Researcher: The target is FlgA, the flagellar basal body P-ring formation protein of Caminibacter: MPKKYKTIKFLFTPKNPYGNIKIDNKFYYIKINAKLPVFIATTIIKQNSPILENINVIKKEINFKRFYSKPLDKIKKDLIASKIISKNSIITTLNTKKAPLVLRGENVNVTIKSKNITITTTAKALKDGNIGDIINIEMNKRIYKAIVVNKNQVELK

The starting nanobody, numbered sequentially like the target: QVQLVESGGGLVQAGGSLRLSCGASGTSFEIYAWGWYRQASGKQRELVASILDGTPGGYADSVKGRFTISRDNAKNTVYLQMNSLKPEDTAVYYCKAYYWRRGRLYEYWGQGTQVTVSS

Predicted starting complex, target first:
Amino acid sequence: MPKKYKTIKFLFTPKNPYGNIKIDNKFYYIKINAKLPVFIATTIIKQNSPILENINVIKKEINFKRFYSKPLDKIKKDLIASKIISKNSIITTLNTKKAPLVLRGENVNVTIKSKNITITTTAKALKDGNIGDIINIEMNKRIYKAIVVNKNQVELK
Amino acid sequence: QVQLVESGGGLVQAGGSLRLSCGASGTSFEIYAWGWYRQASGKQRELVASILDGTPGGYADSVKGRFTISRDNAKNTVYLQMNSLKPEDTAVYYCKAYYWRRGRLYEYWGQGTQVTVSS
Repeated sequence: MPKKYKTIKFLFTPKNPYGNIKIDNKFYYIKINAKLPVFIATTIIKQNSPILENINVIKKEINFKRFYSKPLDKIKKDLIASKIISKNSIITTLNTKKAPLVLRGENVNVTIKSKNITITTTAKALKDGNIGDIINIEMNKRIYKAIVVNKNQVELK
Repeated sequence: QVQLVESGGGLVQAGGSLRLSCGASGTSFEIYAWGWYRQASGKQRELVASILDGTPGGYADSVKGRFTISRDNAKNTVYLQMNSLKPEDTAVYYCKAYYWRRGRLYEYWGQGTQVTVSS
């Protein structure tokens, strides 16, 4: 294999740690014996919970292997679990998401406007939402439609 | 506003023990996670121990088996029991609170407490 290259193209999926690669205009058969840095859950992480480096995940090197979903290489500030994550699971694009402005199941501030009167109260969001989304909320055992206007804030329709 | 107050630092001889405490005020809601960090003179601040939902998240290798983190959710307080102290444990110890509310994470630091271990 060349020590320097301008282009490299893998001609195999990451399902197997071996295969042909194209470097410039030459083909090489390789077997990957490398460590891959990943993040591993150190405890169970509930859905919609924050993912925090060195608190509930740690960076660990594992032998390169086939992955069904891409392992994350960085824990961003707004990263949350998209589903329950078992202890020792690898943190991937499949089990994480960016926190939306409103999370399903969380309490939100509700603004009710009527002419010159503004009333604020709280309700339970029944759907994830970003700015401008119309979502159902539950307030006093009744369901209403509201527009997401900010982080954890909705305006009644 | 969440505010953190550390206590329990001091001077101790090698082999001794100290118990650090850190309490959160300014909220009625439970702190999501806690960390204890330390910073020795001329060095970078490092995580010593962390705890989530009453289960320790981890310990630095240098303190495993000697330090124990715990929390009291009713008091919104985290503790660090430090046993078999060594001179290299000398540092300013900081607590950190991870406050999770309405899908948002807030981070708060204490002002620190000095731990000095003499040989």

Modeller: Every structure and effect here comes from a computed prediction, not a measurement.

Researcher: Do G54N and G58I disrupt the binder's association with the target?

Modeller: No, predicted association is promoted, and this candidate becomes the template. Neither CDR2 glycine makes steady contact. The new isoleucine lies against target T42, N54, I55 and I58, while binder N54 stays unengaged, so added nonpolar contact is the likelier cause.

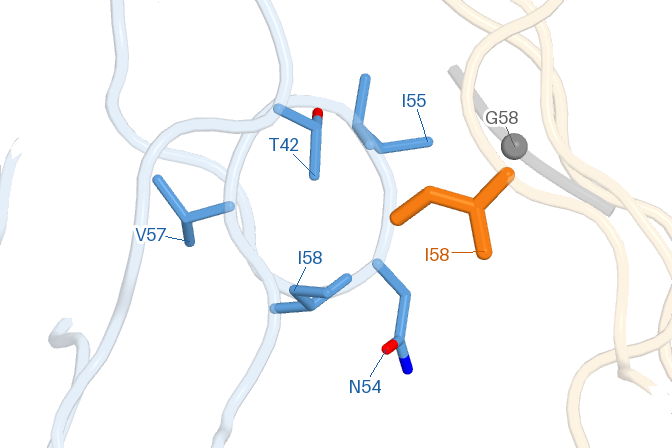
G58I beside target T42, N54, I55 and I58, with the old side chain gray, the new one orange and target residues blue. These views use one predicted model apiece and draw its polar contacts as dashes; the text follows the consensus of the predictions, so the two can differ.

Researcher: Comment on whether Y32E with Y98V favours or disfavours binding.

Modeller: In the prediction it does neither, so the template stays. CDR1 position 32 leaves target P50 and L52, and CDR3 V98 only grazes target L52 and I55. A new salt bridge from binder R104 to target E106 may compensate.

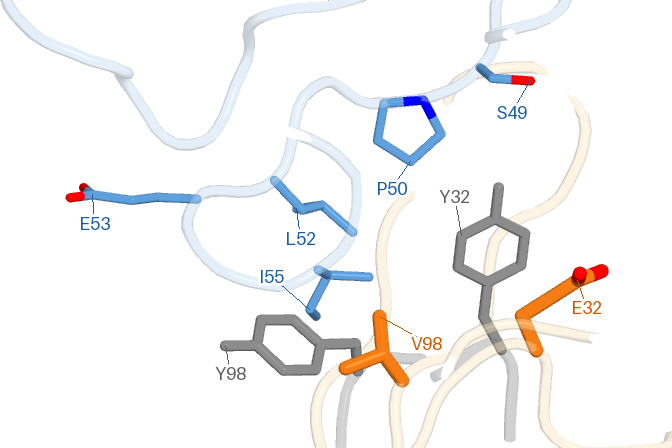
Y98V and Y32E near target P50, L52 and I55.

Researcher: So if I introduce S50Q and G103N, does binding go down?

Modeller: Yes, predicted binding drops sharply. Q50 in CDR2 keeps serine's hydrogen bond to the target N54 backbone, and CDR3 N103 only skims the target. But binder L47 and I58 both lose target N54, suggesting the longer glutamine displaces its neighbours.

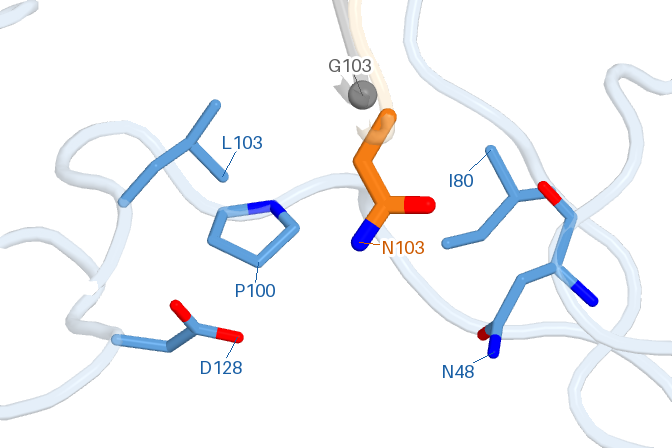
G103N near target N48, P100 and L103.

Researcher: What is the expected affinity change for I58V with R102F?

Modeller: A predicted decrease. Of isoleucine's target partners, the shorter valine keeps only N54. In CDR3, R102 rests against target E106, whereas the uncharged phenylalanine hardly reaches the target. Either loss could be responsible.

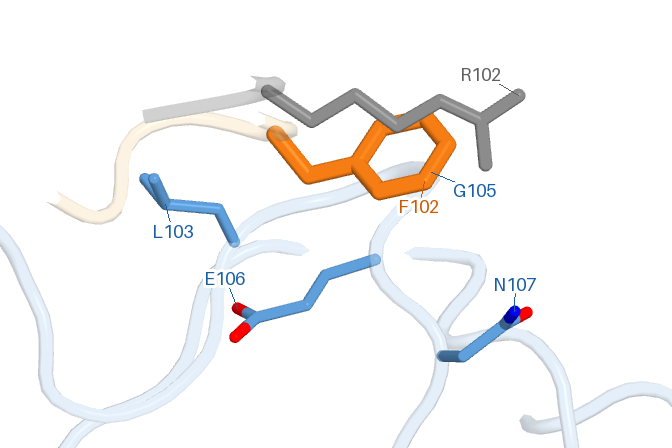
R102F near target L103, E106 and N107.

Researcher: If we swap in G57A and Y98F, does the binder hold on any differently?

Modeller: Not really; the modelled hold is as before, and the template is unchanged. CDR2 position 57 has no steady contact either way. F98 covers target L52 and I55 as tyrosine does, so the hydroxyl looks dispensable.

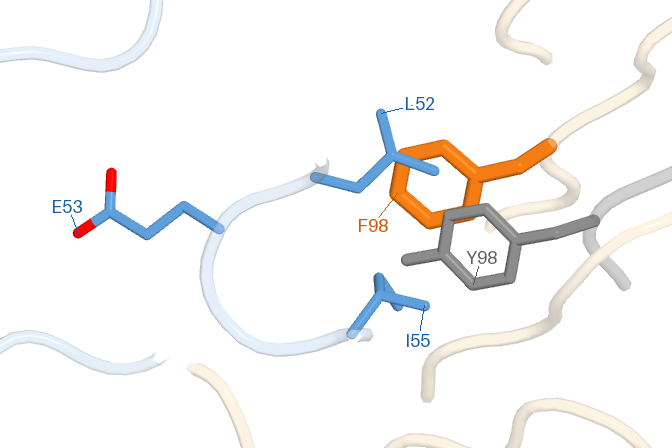
Y98F beside target L52 and I55.

Researcher: Do A33L and G57N disrupt association?

Modeller: Yes, predicted association is severely disrupted, with no reliable pose to inspect. In the template, CDR1 A33 sits against target I55, where leucine may be too bulky, but G57N could also contribute.

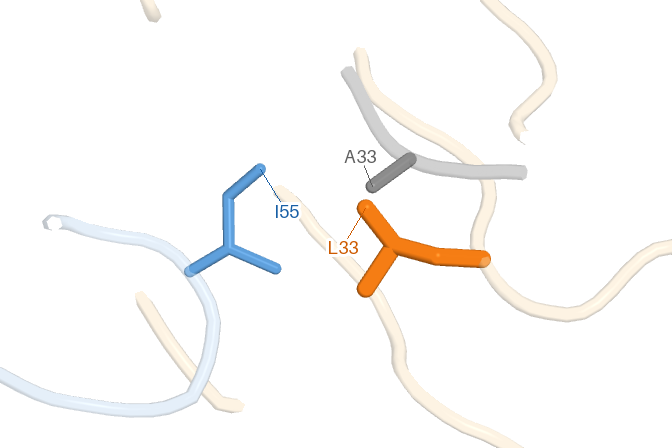
A33L with target I55.

Researcher: Does A33L with L105I favour or disfavour binding?

Modeller: It strongly disfavours predicted binding, again leaving no trustworthy pose. CDR3 L105 touches target L52 in the template, and isoleucine's fit is unknown. Since both candidates share A33L, crowding at position 33 is the simplest inference.

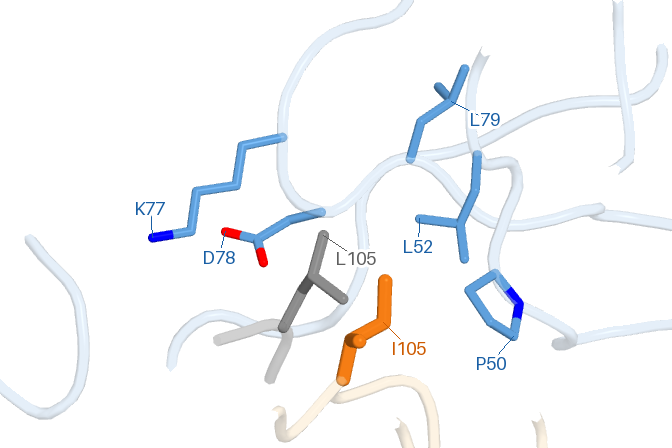
L105I with target P50, L52 and K77.

Researcher: If I introduce L52V and P56G in CDR2, does binding go down?

Modeller: No, predicted binding goes up, and this becomes the template. Binder L52 contacts only target I55, while valine reaches T43 and N56 too. G56, like the proline, makes no steady contact. Binder Y32 and D53 gain hydrogen bonds to target N56 and T43, respectively. Perhaps a smaller side chain and freer backbone let the loop settle closer.

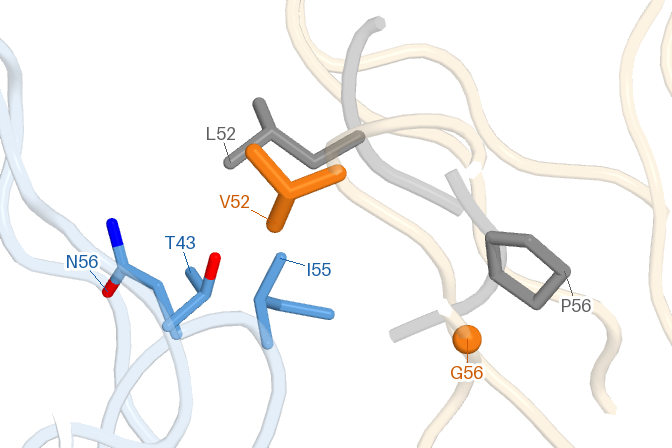
L52V and P56G near target T43, I55 and N56.

Researcher: What affinity change is expected for S50Q with L105G?

Modeller: A large predicted decrease. The backbone hydrogen bond from position 50 shifts from target N54 to I55, and binder D53 loses its bond to target T43. Glycine also removes position 105's faint contact with target P50 and L52. New salt bridges elsewhere evidently don't compensate.

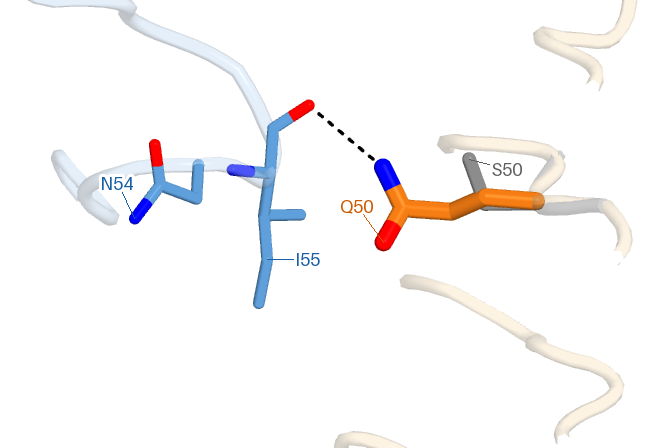
S50Q near target N54 and I55, with the old binder laid onto the new pose.

Researcher: With R104Q and L105Q, does the binder hold on any differently?

Modeller: Yes, it is predicted to lose some hold. CDR3 R104 hydrogen-bonds to target N152 and the P100 and L101 backbone, and forms a salt bridge with E106. The shorter, neutral Q104 merely touches target K151. Position 105 remains marginal, so losing the arginine probably matters more.

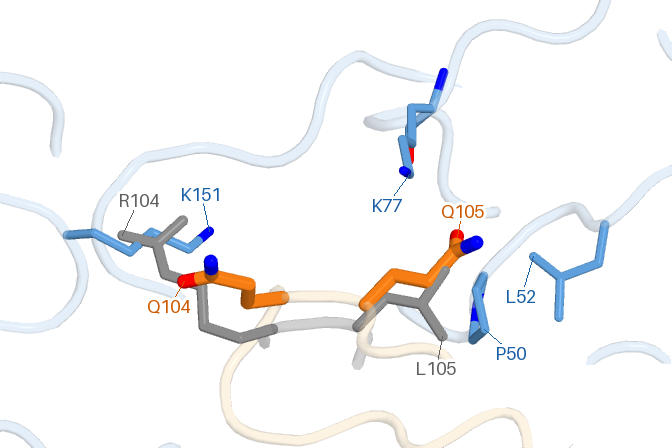
R104Q and L105Q near target P50, L52, K77 and K151, with the old binder laid onto the new pose.

Researcher: Do Y32F and D53N disrupt association?

Modeller: No, predicted association is essentially unaffected, and we keep the template. F32 gives up target S49 and the hydrogen bond to N56 but still covers P50 and L52. N53 preserves the bond to target T43, which apparently needs no charge.

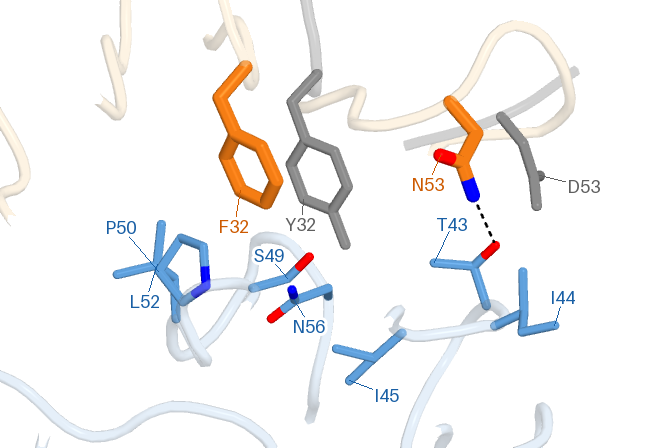
Y32F and D53N near target T43, P50, L52 and N56.

Researcher: Comment on whether Y32I with R104F favours binding.

Modeller: It disfavours predicted binding. I32 retains only target P50. F104 lies against target L101, K151 and N152, but its ring cannot supply arginine's hydrogen bonds or salt bridge, which may explain the decline.

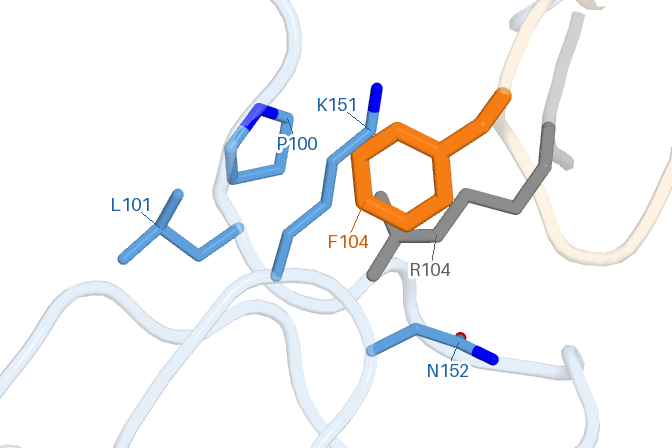
R104F near target P100, L101, K151 and N152, with the old binder laid onto the new pose.

Researcher: So if I introduce S50T and L105E, does binding go down?

Modeller: Yes, it drops steeply in the prediction. T50 keeps serine's contacts with target N54 and I55, and E105, like leucine, brushes target P50 and L52. Binder Y32 loses target S49 and P50, but the contacts don't explain so large a fall.

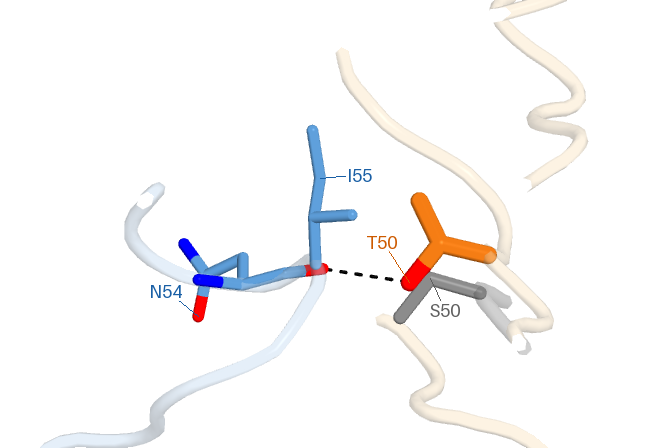
S50T beside target N54 and I55.

Researcher: What is the expected affinity change for I58V with Y98F?

Modeller: None to speak of is predicted, so the template stands. V58 loses target I55 but keeps T42 and I58, and F98 preserves tyrosine's contacts. This hints that R102F caused the earlier decline with I58V, although the template differs.

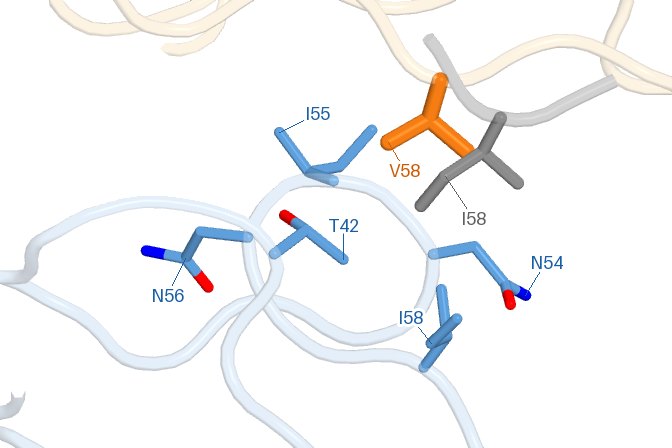
I58V near target T42, I55 and I58.

Researcher: If we swap in Y98T and W100L, does the hold change?

Modeller: Yes, the modelled hold weakens. T98 leaves target L52 and scarcely meets I55. CDR3 W100 spans target S49, P50 and I80, whereas leucine reaches only P50. As Y98V is tolerated in an earlier candidate, the missing tryptophan ring is the stronger suspect.

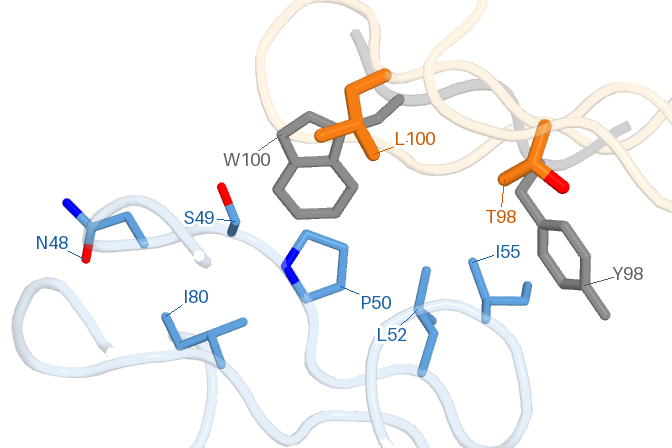
W100L and Y98T near target S49, P50, L52, I55 and I80.

Researcher: Do I58N and G103L disrupt association?

Modeller: No, predicted association is promoted, making this the template. N58 gives up target I58, keeps T42 and hydrogen-bonds to the I55 backbone. At binder position 103, glycine hardly meets the target, while leucine nestles against target N48, P100 and L103. Both the polar bond and the nonpolar contact could help.

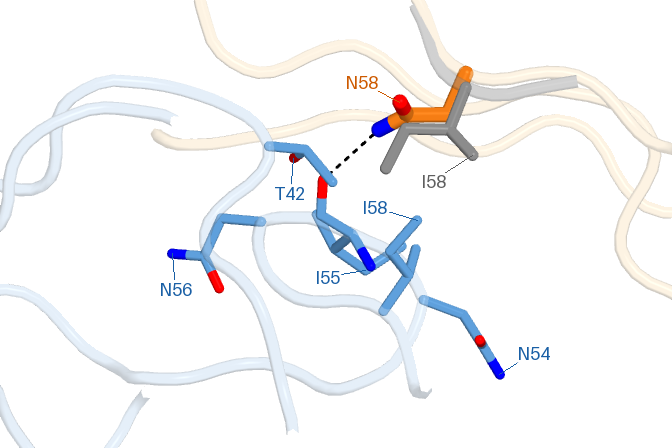
I58N near target T42, I55 and I58.

Researcher: Which design is best overall?

Modeller: That candidate, predicted to bind far better than the start. It carries L52V, G54N, P56G, G58N and G103L: QVQLVESGGGLVQAGGSLRLSCGASGTSFEIYAWGWYRQASGKQRELVASIVDNTGGNYADSVKGRFTISRDNAKNTVYLQMNSLKPEDTAVYYCKAYYWRRLRLYEYWGQGTQVTVSS

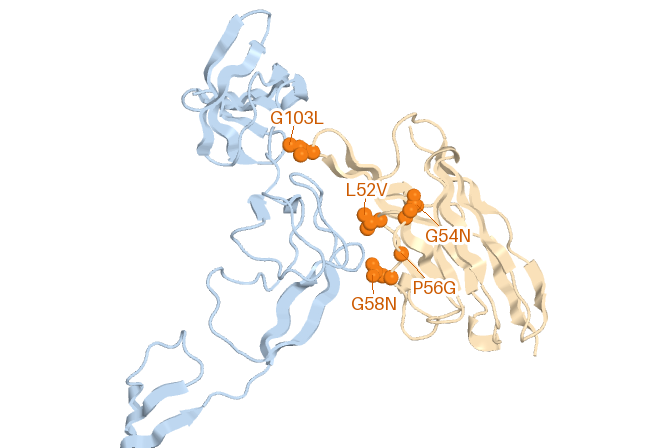
The whole final complex, with the target pale blue, the binder pale orange and side chains that differ from the start as orange spheres.

Researcher: What does this target want from a binder?

Modeller: The predictions favour nonpolar cover over target P50, L52, I55 and I80, supplied by binder V52, W100 and rings at 32 and 98, where phenylalanine also serves. Around this they favour hydrogen bonds: binder S50 to the target N54 backbone, N58 to the I55 backbone, and aspartate or asparagine at 53 to T43. Near target P100, they favour leucine at binder 103 and arginine at 104, which reaches both the backbone and E106.

They argue against enlarging binder A33 or S50, shrinking W100 and replacing R104, and call for caution at L105. Because every replacement comes paired with another, these individual preferences remain inferences.